# Side-chain swaps in a minibinder against a Bacillota response regulator

The target was a response regulator transcription factor from Bacillota, possibly a single domain of it.

Target sequence: MKNDESITFTTNERKFVNKLFYIDKIKNNSNKEILSKREKEVLQVLSQGLSNKEIAENLNISLATVKTHIIKIYSKLNVSSRVQAVEKAKKLSLL

Starting binder: QEYLNDLDAREIVEIMVKFLQSDDDDDDEDYSPLINIIRQIKYLAKRNPRKAAELISQMLRAAEGYDGGEALRELIRLMAEYL

All structures and outcomes described here were computed, and none was measured.

## 1. Candidate L20Y + S22L + A71Y

In the starting binder, the initial reference, Leu20 grazed target Ala64, Lys67 and Thr68; Ser22 grazed target Leu63 and Lys67; and Ala71 grazed target Thr68. The swaps were predicted to impair binding severely. No reliable pose emerged, perhaps because three larger side chains crowded the same target helix.

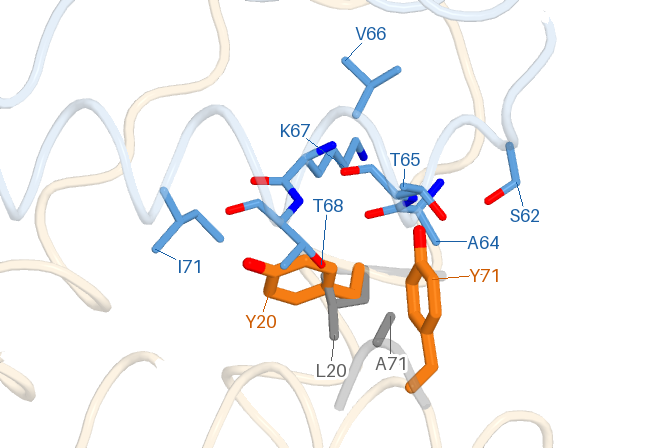
L20Y and A71Y on the reference pose near target Ala64, Lys67 and Thr68, with old side chains gray, new ones orange and target residues blue. Only one of the repeated predictions is pictured each time, with dashes for its possible hydrogen bonds; the text counts only contacts that most of the models share.

## 2. Candidate D23Y + A80V + L83T

Binder Leu83 rested against target Phe21, while Ala80 brushed target Phe21 and Asp24, and Asp23 brushed target Lys53. Predicted affinity went down. None of the new residues held a contact, and the shifted binder lost its packing against target Phe9 and Glu13. Threonine may have been too short and polar to cover the target's Phe21 ring.

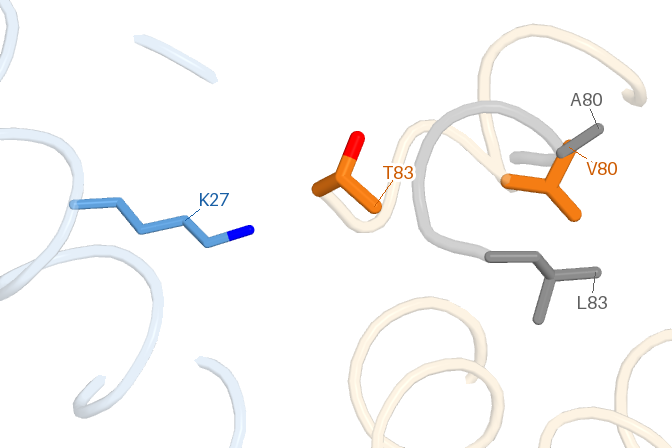
L83T and A80V, with target Lys27.

## 3. Candidate L34V + A71H

Binder Leu34 lay against target Ile71, and Ala71 only skimmed target Thr68. The candidate was a stronger predicted hit and became the reference. Val34 kept the hydrophobic contact, while His71 packed against target Ala64 and Thr65 and hydrogen-bonded to the latter. As the binder shifted, its Phe19 settled onto target Lys67 and Ile71, although contacts with target Phe9 and Glu13 lapsed. A compact polar ring plausibly suited the threonine-bearing surface, but neither swap was tested alone.

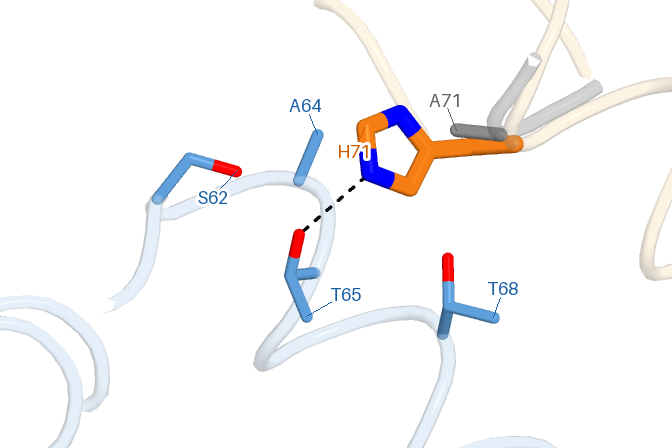
A71H beside target Ala64, Thr65 and Thr68.

## 4. Candidate S32A + G65S

Binder Ser32 lightly touched target Ser80, and Gly65 had no lasting partner. The pair was predicted to leave binding about unchanged and was not kept. Neither new residue engaged the target. New loop contacts with target Ser51 and Asn52 may have offset losses at target Lys53 and Ser75.

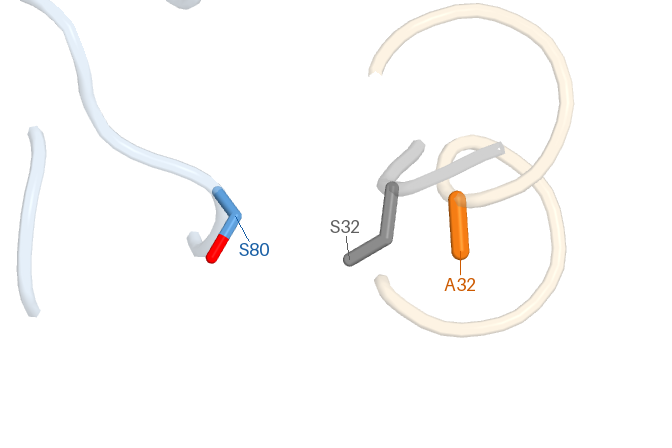
S32A near target Ser80.

## 5. Candidate S22I + E74L + Y82F

Binder Ser22 had a backbone hydrogen bond with target Lys67, and Tyr82 hydrogen-bonded to target Ser75. Binder Glu74 lay against target Thr68 and Lys72, forming a salt bridge with the lysine. Predicted affinity fell sharply, and the complex could not be modelled with confidence. Leucine lacks the charge for that bridge and phenylalanine the hydroxyl for that bond, so lost polar pairing was a likely cause.

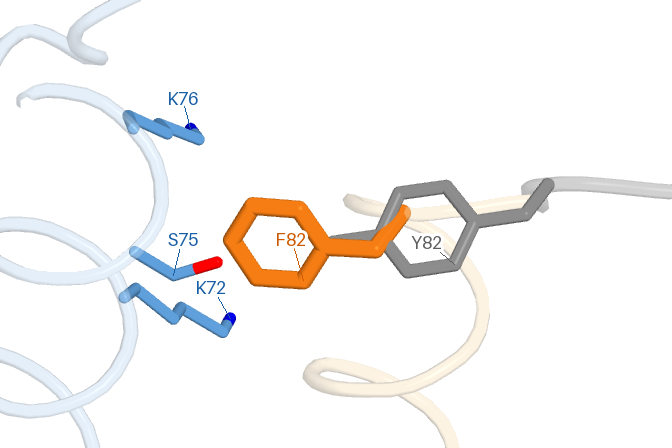
Y82F on the reference pose, near target Lys72, Ser75 and Lys76.

## 6. Candidate D28E + Y31A + S32A

Binder Asp28 made no lasting contact, and Ser32 skimmed target Ser80. Binder Tyr31 covered target Ile70, Ile71 and Tyr74 and hydrogen-bonded to target Asn52. This binder was a stronger predicted hit and took over as the reference. Glu28, one methylene longer, reached target Arg82 through packing, a salt bridge and a hydrogen bond to its backbone. Ala31 retained only target Tyr74, Ala32 still skimmed target Ser80, and binder Asp23 gained a backbone hydrogen bond with target Lys53. The longer acid may have helped, or removing the ring may have let the binder seat better.

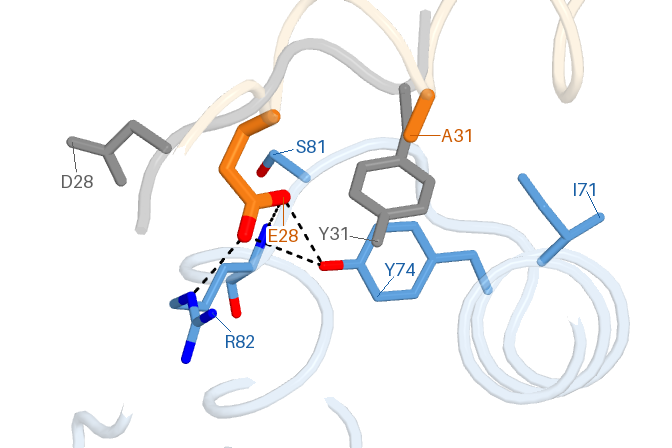
Y31A and D28E with target Ile71, Tyr74 and Arg82.

## 7. Candidate N36R + K42R + R77N

Binder Asn36, Lys42 and Arg77 all lacked a regular target partner. The swaps made little predicted difference to binding and were set aside. Only Arg42 engaged, hydrogen-bonding to target Ser75 while binder Tyr82 lost its bond to the same residue. The exchange may have been roughly even.

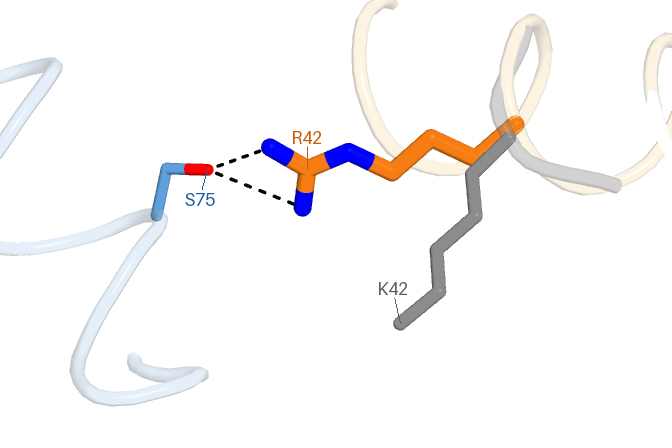
K42R beside target Ser75.

## 8. Candidate S57A + G69A

Neither Ser57 nor Gly69 of the binder consistently touched the target. Predicted affinity stayed about level, and the reference stood. Ala57 just reached target Val17 and Ala69 reached nothing, probably burying too little surface to matter.

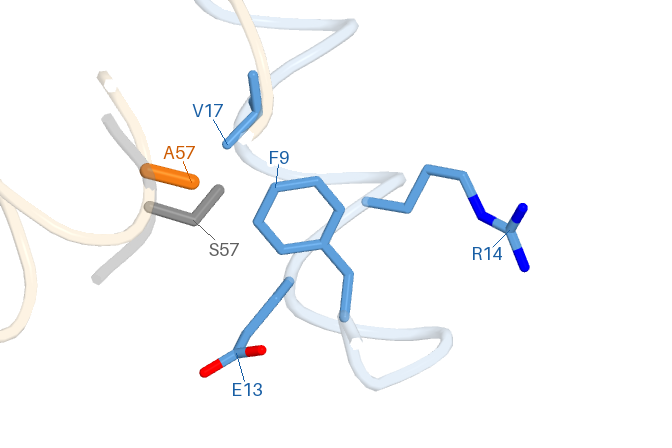
S57A near target Phe9, Glu13, Arg14 and Val17.

## 9. Candidate E28T + I35K + L75Y

Binder Glu28 paired with target Arg82; Ile35 nestled among target Ile71, Tyr74, Ser75 and Ser80; and Leu75 met target Thr68 and Ile71. The result was a far weaker predicted hit, with no dependable pose. Removing a salt bridge, burying a charge or forcing in a large ring could each have been responsible.

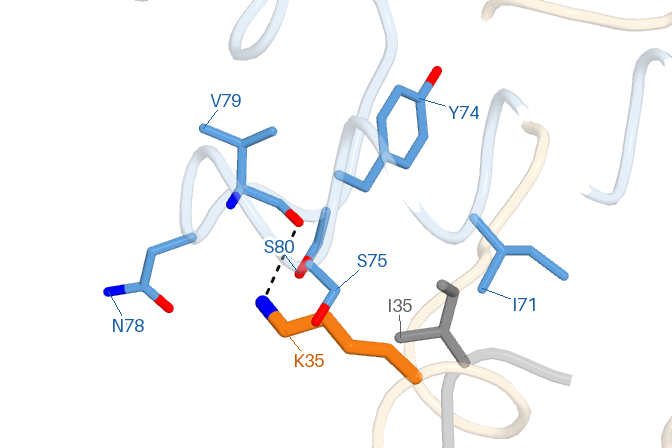
I35K among target Ile71, Tyr74, Ser75 and Ser80.

## 10. Candidate V34W + A80N

Binder Val34 sat against target Ile71, while Ala80 had no stable contact. The pair was predicted to weaken binding greatly. Trp34 still touched target Ile71 and Asn80 found no partner, but binder Ile35, Glu74 and Tyr82 lost contacts with target Ile71, Thr68 and Ser75, respectively. The indole probably acted as a wedge where leucine and valine had fitted.

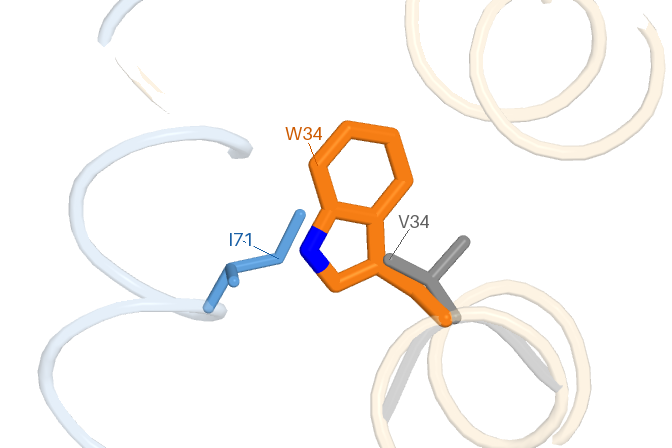
V34W against target Ile71.

## 11. Candidate D25E + R61Q + L75F

Binder Asp25 leaned on target Lys53, Leu75 bridged target Thr68 and Ile71, and Arg61 was unengaged. Predicted affinity dropped steeply. Glu25 and Gln61 held no contact, and Phe75 kept only target Thr68. Binder Asp23 and His71 also lost their hydrogen bonds. Aromatic bulk at binder position 75 was again suspect, though the longer acid may have unsettled the loop.

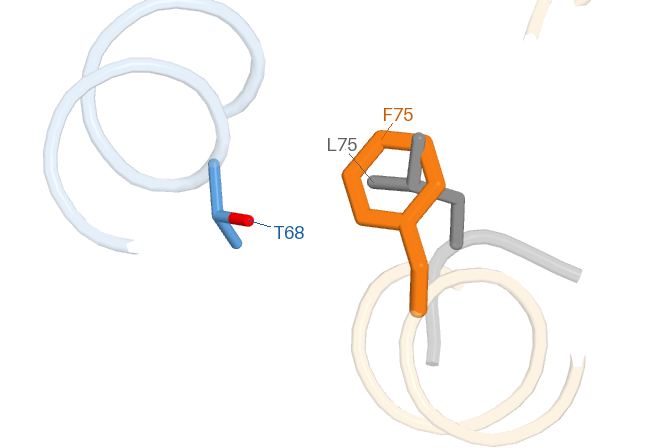
L75F beside target Thr68.

## 12. Candidate K42R + G69A + L75I

Binder Lys42 and Gly69 stood clear of the target, while Leu75 touched target Thr68 and Ile71. The candidate was a stronger predicted hit and replaced the reference. Arg42 again took over the bond to target Ser75, Ala69 made no contact, and Ile75 packed only against target Ile71. Binder Leu78 joined it there and Leu83 met target Phe21, although His71 lost its bond to target Thr65. K42R and G69A had each appeared in neutral candidates, which pointed to a better fit of the branched isoleucine without proving it.

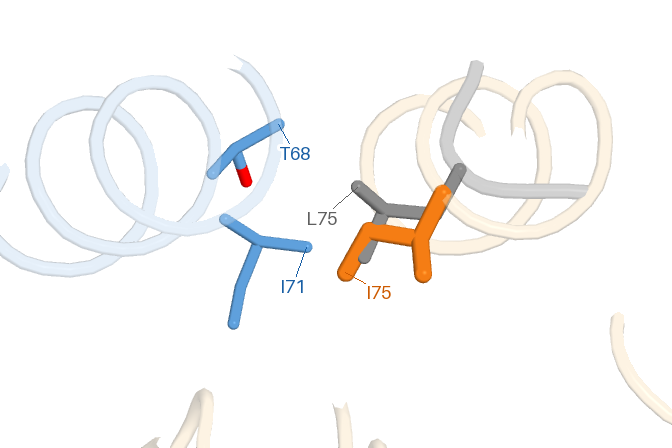
L75I with target Thr68 and Ile71.

## 13. Candidate F19V + R77E

Binder Phe19 covered target Lys67 and Ile71, and Arg77 now formed a salt bridge with target Asp24. The swaps were predicted to damage binding badly. Val19 kept a backbone hydrogen bond with target Lys67 but lost the packing, and Glu77 had no partner. Binder Ala31 and Leu78 also lost contacts with target Tyr74 and Ile71. Reduced hydrophobic cover and the charge reversal may both have contributed.

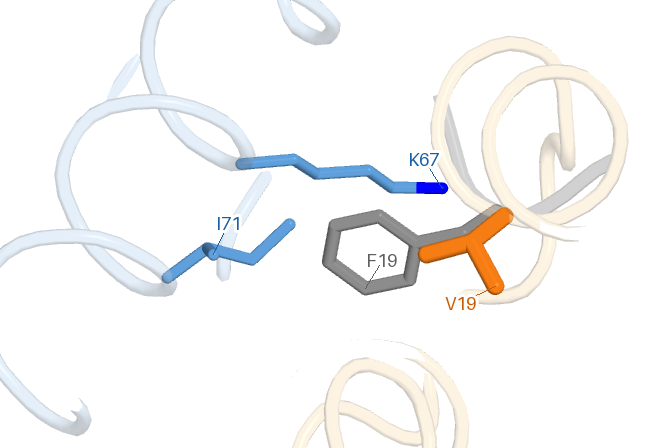
F19V near target Lys67 and Ile71.

## 14. Candidate D8T + I56V + Q58E

Binder Asp8, Ile56 and Gln58 made no persistent target contacts. Predicted affinity held roughly steady, and the swaps were dropped. The replacements were equally unengaged, which probably explained the tolerance.

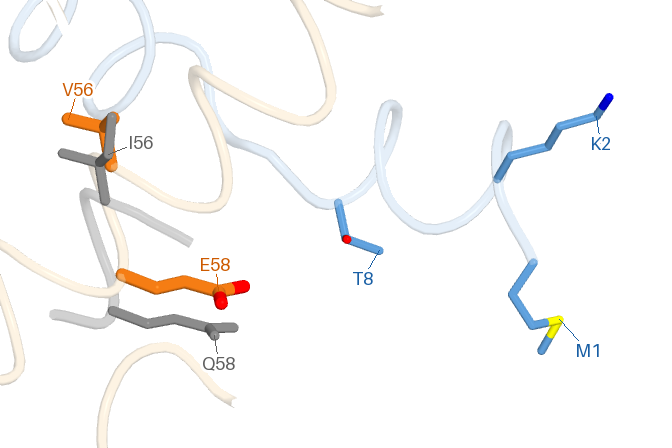
Q58E and I56V, with target Met1, Lys2 and Thr8.

## 15. Candidate D25N + H71L + E74Q

Binder Asp25 hydrogen-bonded to target Ser51 and the backbone of target Asn52 and Lys53. Binder His71 lay on target Ala64 and Thr65 and bonded to target Thr68, while Glu74 paired with target Lys72. This was a much weaker predicted hit that lacked a credible pose. Amides preserve the acids' shape but not their charge, and leucine's side chain cannot hydrogen-bond, so several polar anchors probably weakened together.

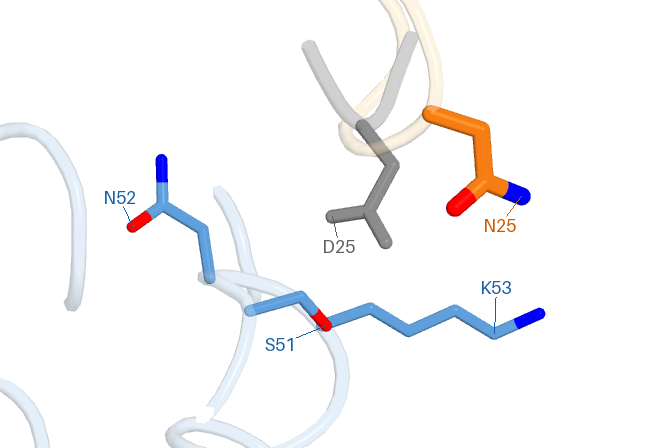
D25N beside target Ser51, Asn52 and Lys53.

## 16. Candidate E29A + M59I + L72M

Binder Glu29, Met59 and Leu72 had no regular contact with the target. Modelled binding scarcely moved, and the reference was retained. The new residues also stayed out of the interface, so the swaps probably had little to disturb.

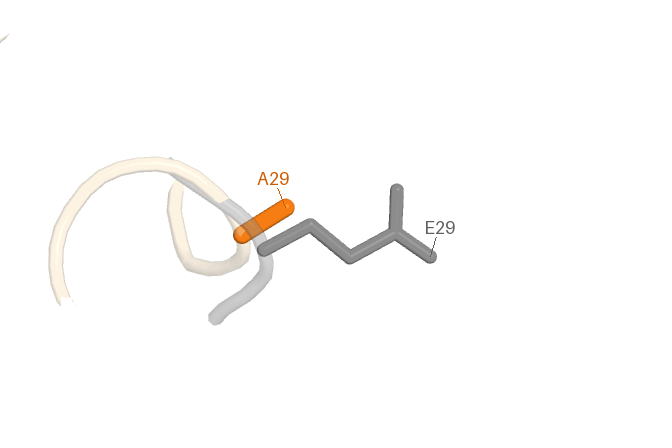
E29A, with no target residue close enough to draw.

## What the target wants from a binder

Candidate 12 was the best overall, carrying D28E + Y31A + S32A + L34V + K42R + G69A + H at position 71 (A71H) + L75I. It was predicted to bind far better than the starting design, with a confidently modelled interface.

Final binder: QEYLNDLDAREIVEIMVKFLQSDDDDDEEDAAPVINIIRQIRYLAKRNPRKAAELISQMLRAAEGYDGAEHLREIIRLMAEYL

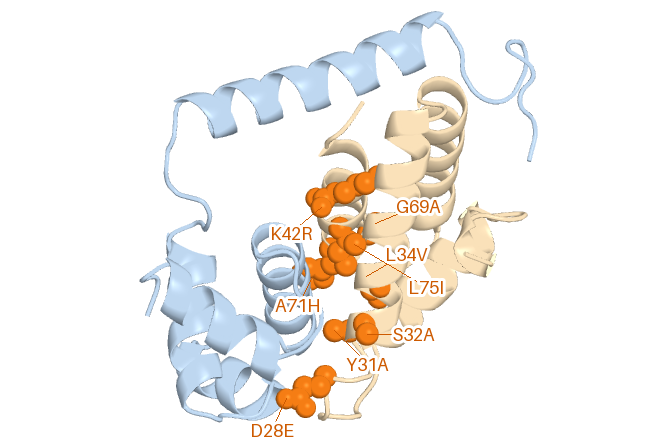
The final complex, with the target pale blue, the binder pale orange and side chains changed from the start shown as orange spheres.

The predictions favored a snug hydrophobic cluster around target Ile71, built from binder Phe19 and the aliphatic Val34, Ile35, Ile75 and Leu78. Alanine sufficed at binder position 31 beside target Tyr74, and binder Ala80 and Leu83 covered target Phe21.

Around that cluster they favored polar partners: binder Asp25 at target Ser51 to Lys53, Glu28 against target Arg82, His71 by target Thr65 and Thr68, Glu74 opposite target Lys72, and Arg77 opposite target Asp24. Target Ser75 accepted a hydrogen bond from either binder Arg42 or Tyr82.

They disfavored aromatic bulk at binder positions 34 and 75, tyrosine or leucine at 71, a charge at 35, a smaller side chain at 19, and loss of the acids at 25 and 74. Because every swap came with others, these cautions remained inferences about individual positions.